The target is a DUF1090 domain-containing protein from Enterobacterales.

Target sequence: MKSIKKLSLIPLVLALTAGYSTMASAYENCNAKRAALENQIRIAQQYGNINKVNSLKRALANVNAYCVDNNNSGNVTQSLEKKVQKLEEKLADKKSDVAEVKADLNKAKAKGDAKKVAKYQAKLAEKQAEVQAVQQELKAARAELAASKR

Starting binder sequence: SEKEKRKKRDERVIEKVRKKYLKILAKIAKSEDLTSKKLRKKIKEVKKYHKKIVKKYDLSPPAKFEHNFLTSLVKNFLELELMEVEKEEKENQ

The predicted pose of the binder on its target:
């Protein structure tokens, strides 16, 4: 039985997922692309496949050229503005979740339903923690945006 | 606007490409008997899918670059694994 080497998959999966909304900016996506190609170059060098090494080095040069064109300060600021806006929307959604759970908790208290009171108290704590986490992300993103304008 | 609609369509296409390639890699990662024949079949699947996307969609330059990058990355990984598997198959003959 022969299985694929799972450690060689980590940079590949990171580069394939780099376009998801959790990426902070275009230049961080470029770092993932470079890291994935550099890992493939290392593997090709270990096996002595010179043609593959040269092909991968050309691909790396193309990524580097593309990423230089997209790393001007205007592109970074625009990316950070979109990140802040998306986090603001997420925060509003999480605050709405808190309000909904608070309403459910109040209804359960009025009915004297002790099981539901305990359930919604736990859910409220969970939703409040989610709000706090988004608030920290938003604070960091706003700091990055302010720095990008200087 | 039409520019924003194209951007959203292109983003959906690229996400579809990512999911397809992740599925191919997941099947390879789960394989307990990985042969050169299986790897060659997956490389052909990647090449066919790439052609399908190029023919079907007029992707904007940033989406074109991303599509070609993702395809190259997966294809090169499979070709490197094929090289290792072929070496081991020859040593076991």

All structures and binding changes here are computational predictions, not measurements.

The first variant makes two substitutions in the binder, Leu34Tyr and Glu84Gln, and predicted binding is essentially unchanged. Loop residue 34 gives up its backbone hydrogen bond to target Lys2. Gln84, in the third helix, still lies against target Tyr47 but no longer hydrogen-bonds to it. Neither bond appears essential, and the starting design remains the baseline.

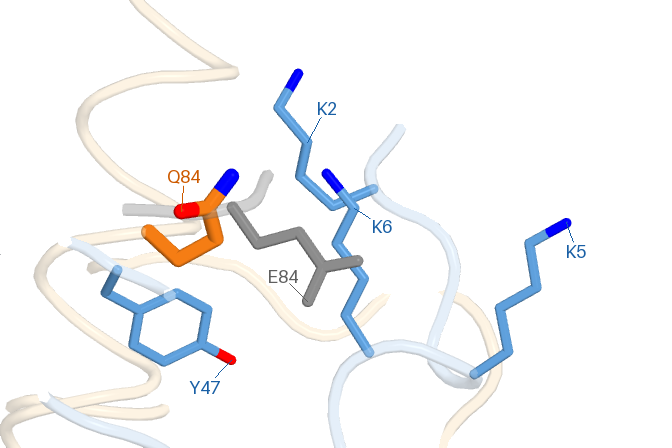
Glu84Gln near target Tyr47, with the old side chain in gray, the new one in orange and target residues in blue. Here and below, any dashes link polar atoms that lie close in one sampled model; the text goes by what most predictions agree on, which may be fewer bonds.

With Lys7Met, Asn76Leu and Phe77Leu, predicted affinity is far lower. In the baseline, Asn76 hydrogen-bonds to target Lys52, Phe77 nestles among target Ile4, Ser8, Leu9 and Leu12, and Lys7 has no lasting partner. The variant cannot be placed reliably on the target, so the damage plausibly comes from 76, 77 or both.

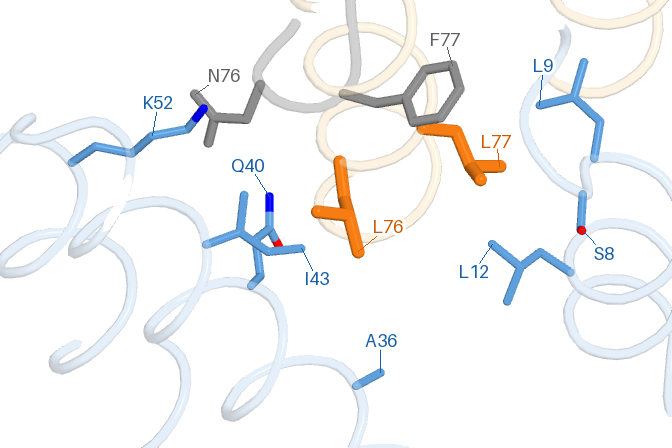
Phe77Leu and Asn76Leu, with target Leu9, Leu12, Gln40 and Lys52.

Leu73Gln with Glu88Val leaves predicted binding about where it was. Gln73 trades leucine's nonpolar contacts with target Leu12 and Ala36 for an extra hydrogen bond to target Gln40, while Val88 settles against target residues 2 to 4. Gains and losses may cancel, and neither substitution is kept.

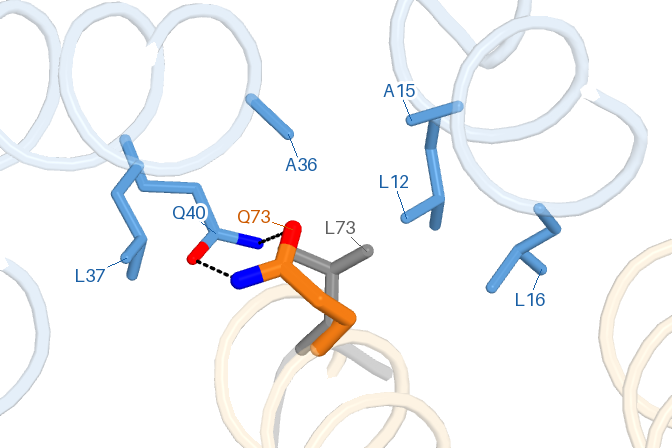
Leu73Gln, with target Leu12, Ala36 and Gln40.

Next come Leu22Asp, Glu32Arg and Glu84Arg, which together make no clear difference in silico. The binder repositions, and Asp22, in the first helix, hydrogen-bonds to target Tyr27 instead of covering target Val13, Leu16 and Thr17. Arg32 loses hold of the target's N-terminus, and Arg84 reaches target Leu12 as well as Tyr47. The new arrangement seems to compensate, but the baseline stands.

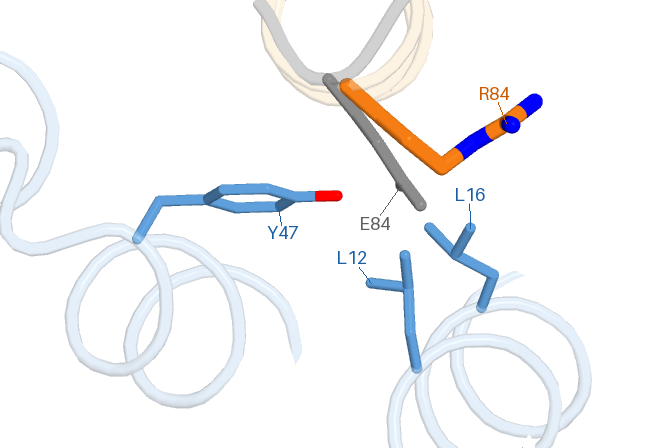
Glu84Arg, with target Leu12, Leu16 and Tyr47 and the old binder overlaid on the new pose.

Glu15Ala and Glu84Pro are introduced together, and predicted binding is improved. Ala15 drops the contact that glutamate made with target Tyr20. Pro84 rests against target Tyr47 without a hydrogen bond, and binder Leu80 gains target Lys52. Removing charge beside aromatic rings may help, although proline usually strains a helix and the contacts do not clearly explain the gain. This variant becomes the baseline.

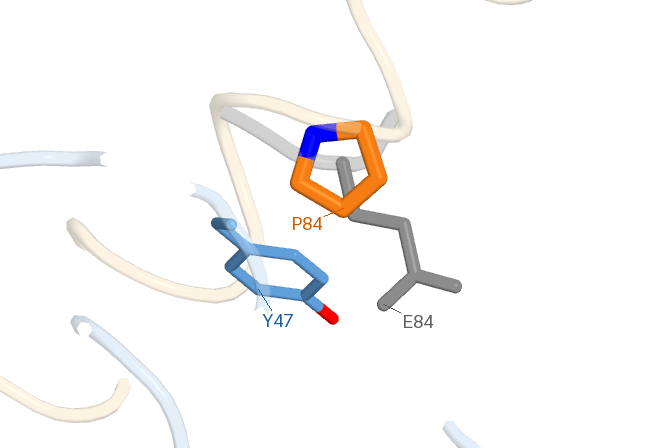
Glu84Pro beside target Tyr47, with the old binder overlaid on the new pose.

The combination of Ile28Ser, Leu34Lys and Phe77Leu is expected to hurt badly. All three original side chains touch target Ile4, so their hydrophobic cover is thinned at once, and no dependable binding arrangement emerges. Both variants with Leu77 end this way, suggesting a need for an aromatic ring there, though neither tests it alone.

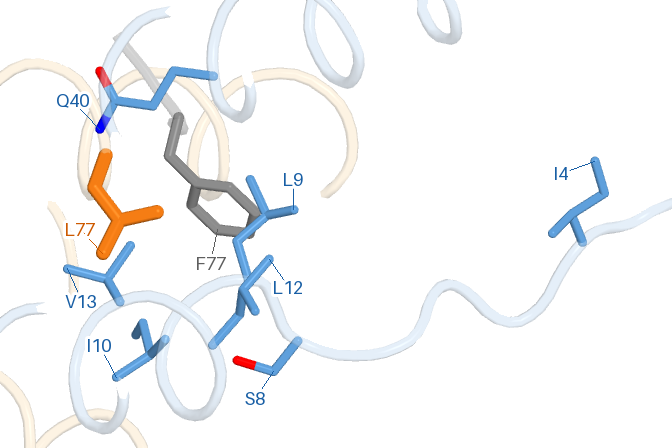
Phe77Leu, with target Ile4, Ser8, Leu9 and Leu12.

A variant carrying Asn76Val, Phe77Tyr and Pro84Leu underperforms by a wide margin in silico. Val76 touches target Gln40, Lys52 and Leu56 but cannot hydrogen-bond through its side chain. Tyr77 bonds to the backbone of target Leu7, which Leu84 also contacts. The binder moves, and its Ile28 and Leu34 release target Ile4. A nonpolar residue beside polar partners at 76 is one possible cause, but the three effects cannot be separated.

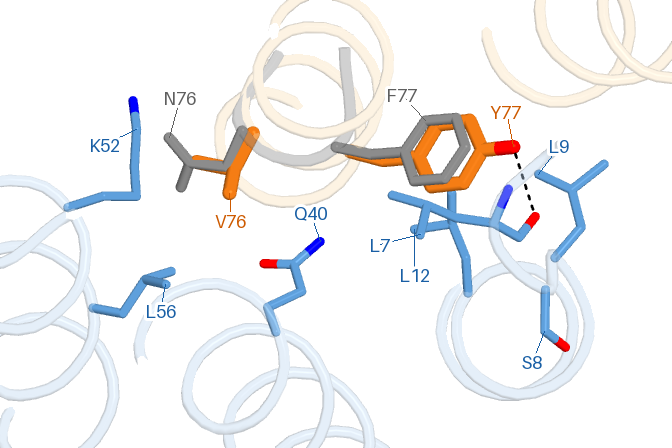
Phe77Tyr and Asn76Val, with target Leu7, Leu9, Leu12, Gln40 and Lys52.

After Lys7Pro, Asp10Gln and Glu81Ile, predicted affinity is much the same. Binder positions 7 and 10 make no consistent contact before or after. Ile81 leaves target Ile4 for Leu12 and Leu16 as the complex rearranges, while binder Leu22 and Leu25 lose those same leucines. Hydrophobic contact appears merely redistributed, and the baseline is retained.

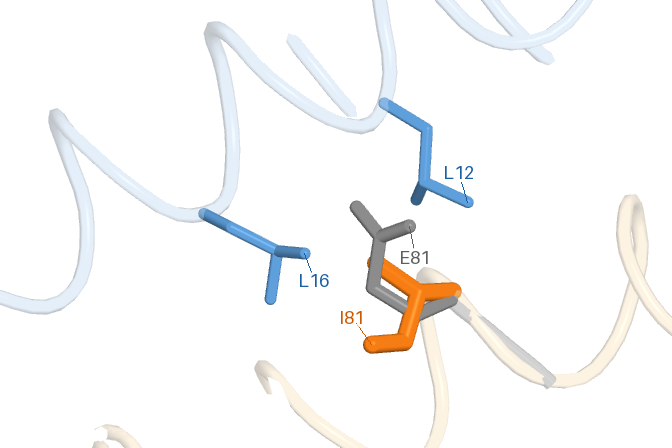
Glu81Ile, with target Leu12 and Leu16 and the old binder overlaid on the new pose.

Phe65Gln, Pro84Glu and Glu88Ala together reduce predicted binding. Phe65 spans target Val63 and Tyr66, whereas polar Gln65 keeps only the tyrosine. Ala88 no longer reaches target Lys2. Glu84 recovers its hydrogen bond to target Tyr47, but that evidently does not offset the other changes.

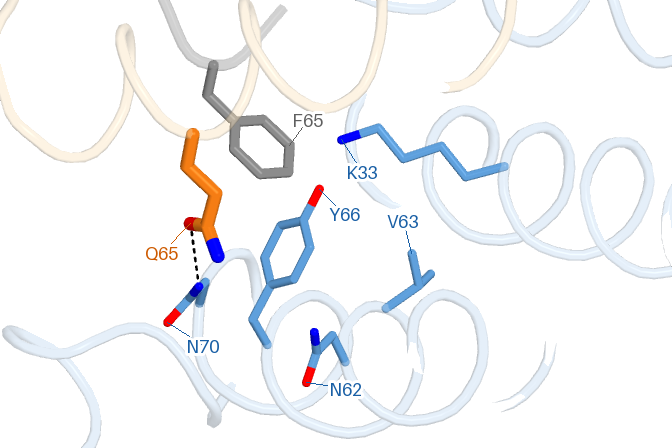
Phe65Gln, with target Val63 and Tyr66.

Predicted affinity is also lower with Phe69Trp, Pro84Met and Val85Glu. Phe69 sits among target Lys33, Leu37 and Val63. In an altered pose, tryptophan keeps Lys33 and reaches target Ala15 but loses both branched hydrophobic partners, perhaps because it is too bulky. Met84 adds target Lys6 and Leu7, and Glu85 has no steady partner.

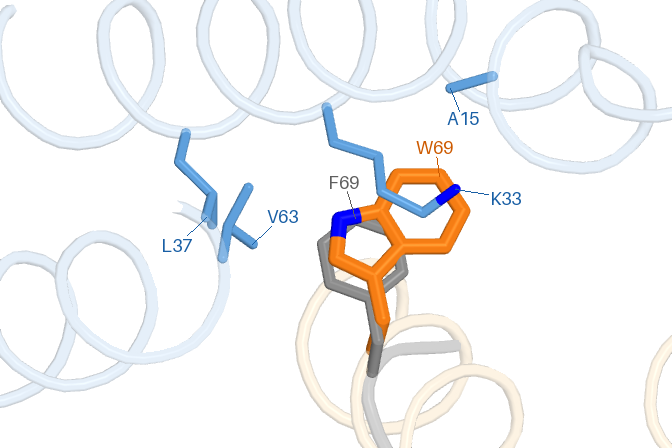
Phe69Trp, with target Ala15, Lys33, Leu37 and Val63.

The set Leu22Lys, Ala63Leu and Phe65Tyr is expected to hurt. Lys22 retains target Leu16 but loses Thr17, and binder Leu63 only grazes target Tyr20. Tyr65, like glutamine before it, keeps target Tyr66 and loses Val63. That repetition suggests this spot prefers a wholly nonpolar ring.

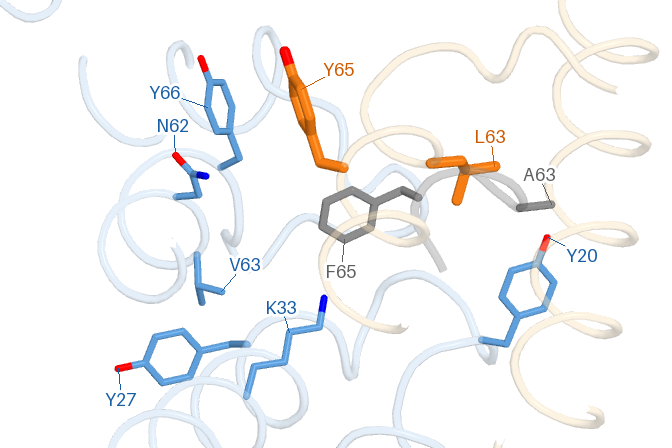
Phe65Tyr and Ala63Leu, with target Tyr20, Val63 and Tyr66.

With Leu22Val, Glu32Phe and Glu66Gln, predicted binding is reduced. The shorter Val22 no longer reaches target Thr17, and Phe32 exchanges contact with target Met1 for a faint brush with Ser3. Gln66 is nearly the shape of glutamate but is neutral, so the salt bridge to target Lys33 disappears. That lost charge pair is a plausible contributor.

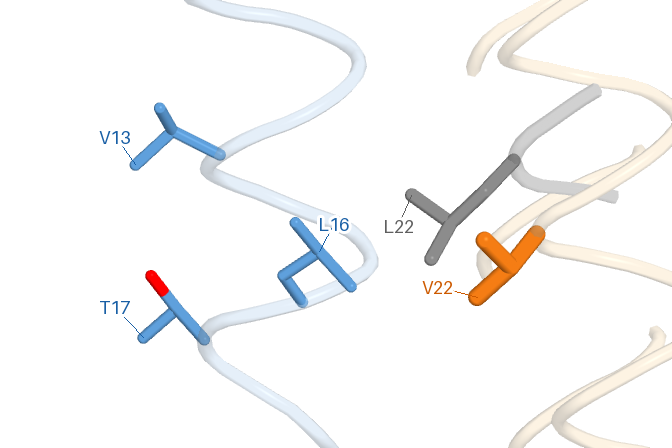
Leu22Val, with target Val13, Leu16 and Thr17.

Glu11Trp, Ile14Leu and Ala29Leu, all in the first helix, have no appreciable effect on predicted affinity. Trp11 engages target Thr22 and Met23, Leu14 meets target Tyr27, and Leu29 meets target Leu9, while binder Leu34 loses its backbone bond to target Lys2. Extra contact at these previously little-used positions brings no net benefit, so none is carried forward.

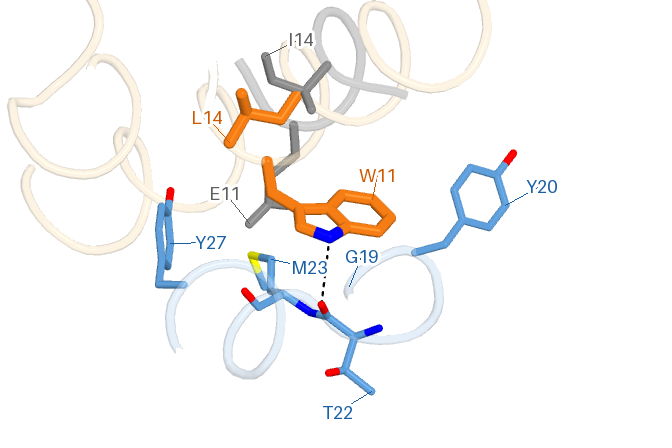
Glu11Trp and Ile14Leu, with target Thr22, Met23 and Tyr27.

When Leu25Phe is paired with Glu66Tyr, predicted binding is sharply reduced. Phe25 keeps target Leu12 and adds Leu16. Tyr66 hydrogen-bonds to the backbone of target Ala15 and Ala18 and lies along Lys33, but cannot form the salt bridge. Both variants that neutralize position 66 fare worse, which points to its charge, though crowding by two new rings could also matter.

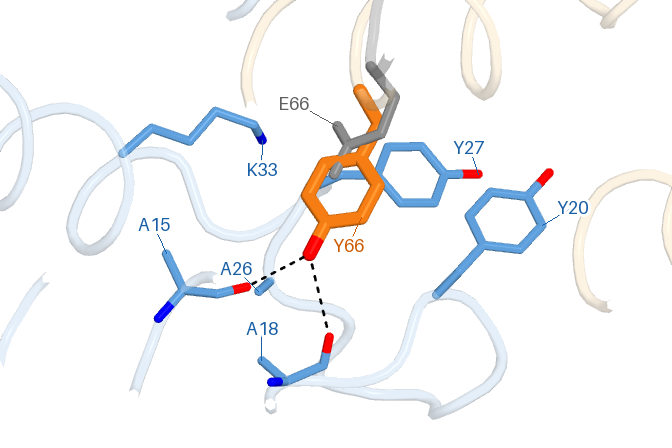
Glu66Tyr, with target Ala15, Ala18 and Lys33.

The variant with Phe69Ile, Asn76Ser and Pro84Ile outperforms the baseline in silico. Ile69 holds target Lys33 and Val63, and as the binder resettles, its Leu73 takes over target Leu37. Ser76 only lightly contacts target Gln40, Lys52 and Leu56, and Ile84 stays against target Tyr47. Smaller side chains at 69 and 76 may let the helix seat better, and isoleucine suits a helix better than proline does. All three pass into the new baseline.

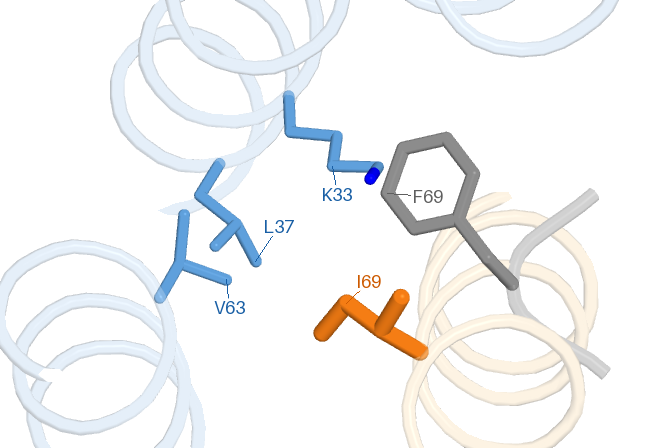
Phe69Ile, with target Lys33, Leu37 and Val63.

Adding Ser72Thr, Phe77Tyr and Glu81Gln raises predicted affinity. Thr72 just skims target Ala59. Tyr77 preserves the ring's contacts with target Leu9 and Leu12 and hydrogen-bonds to the backbone of Leu7. Gln81 bonds to the backbone of target Lys5 and Leu7, and the backbone of binder residues 28, 29 and 31 bonds to target Lys6. This network probably secures the target's N-terminal loop. Tyr77 made the same bond in the much poorer Val76 variant, so any benefit seems to depend on its neighbors. The three substitutions join the baseline.

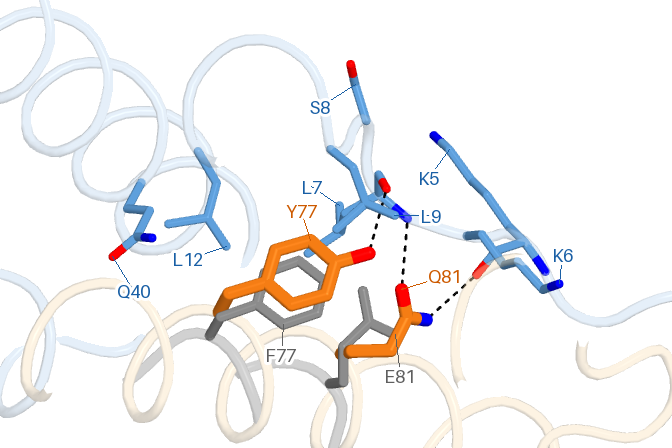
Phe77Tyr and Glu81Gln, with target Lys5, Lys6, Leu7, Leu9 and Leu12.

Ser76Asp with Ile84Glu gives lower predicted affinity. In this baseline Ser76 hydrogen-bonds to target Gln40. Asp76 instead forms a salt bridge with target Lys52, but binder Lys75 also comes near that lysine and may repel it. Glu84 hydrogen-bonds to target Tyr47 while losing isoleucine's contact with Leu7. The new polar bonds apparently do not repay these costs, and both substitutions are dropped.

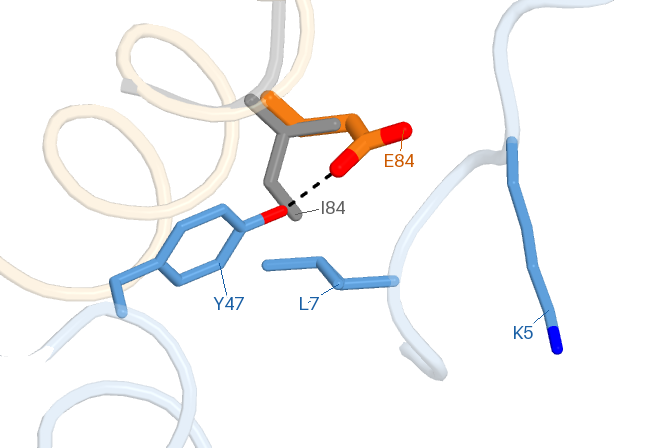
Ile84Glu, with target Lys5, Leu7 and Tyr47.

The best design overall carries Glu15Ala, Phe69Ile, Ser72Thr, Asn76Ser, Phe77Tyr, Glu81Gln and Glu84Ile relative to the start. Its predicted binding is greatly improved, and its interface is modelled with confidence.

Final binder sequence: SEKEKRKKRDERVIAKVRKKYLKILAKIAKSEDLTSKKLRKKIKEVKKYHKKIVKKYDLSPPAKFEHNILTTLVKSYLELQLMIVEKEEKENQ

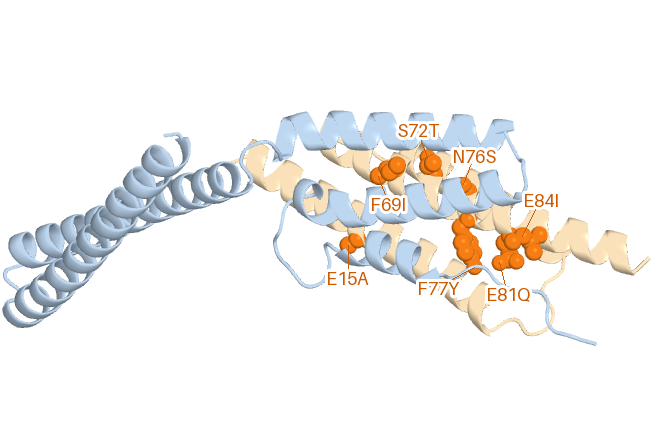
The final complex, with the target in pale blue, the binder in pale orange and side chains that differ from the start as orange spheres.

Because substitutions came in groups, what this target wants at each position is an inference. The predictions favor a largely hydrophobic face on the binder's third helix: Phe65 against target Val63 and Tyr66, Ile69 against Lys33 and Val63, Leu70 and Val74 against Leu16, Leu80 against Ile43 and Ala44, and Ile84 between Leu7 and Tyr47. Binder Leu22, Leu25 and Leu73 complete the cover of target Leu9 to Thr17, although some polar replacements at 22 and 73 are tolerated when they find hydrogen-bond partners.

The favored polar groups are few and specific. Binder Glu66 and Glu79 pair with target Lys33 and Lys52, and a small, neutral Ser76 bonds to target Gln40. Position 77 appears to need an aromatic ring, with tyrosine favored alongside Gln81 to grip the target's backbone at Lys5 and Leu7.

The predictions argue against leucine at 77, nonpolar or acidic residues at 76, tryptophan at 69, polar groups at 65, loss of the charge at 66 and a return to glutamate at 84. Added contacts and hydrogen bonds do not by themselves guarantee better predicted binding.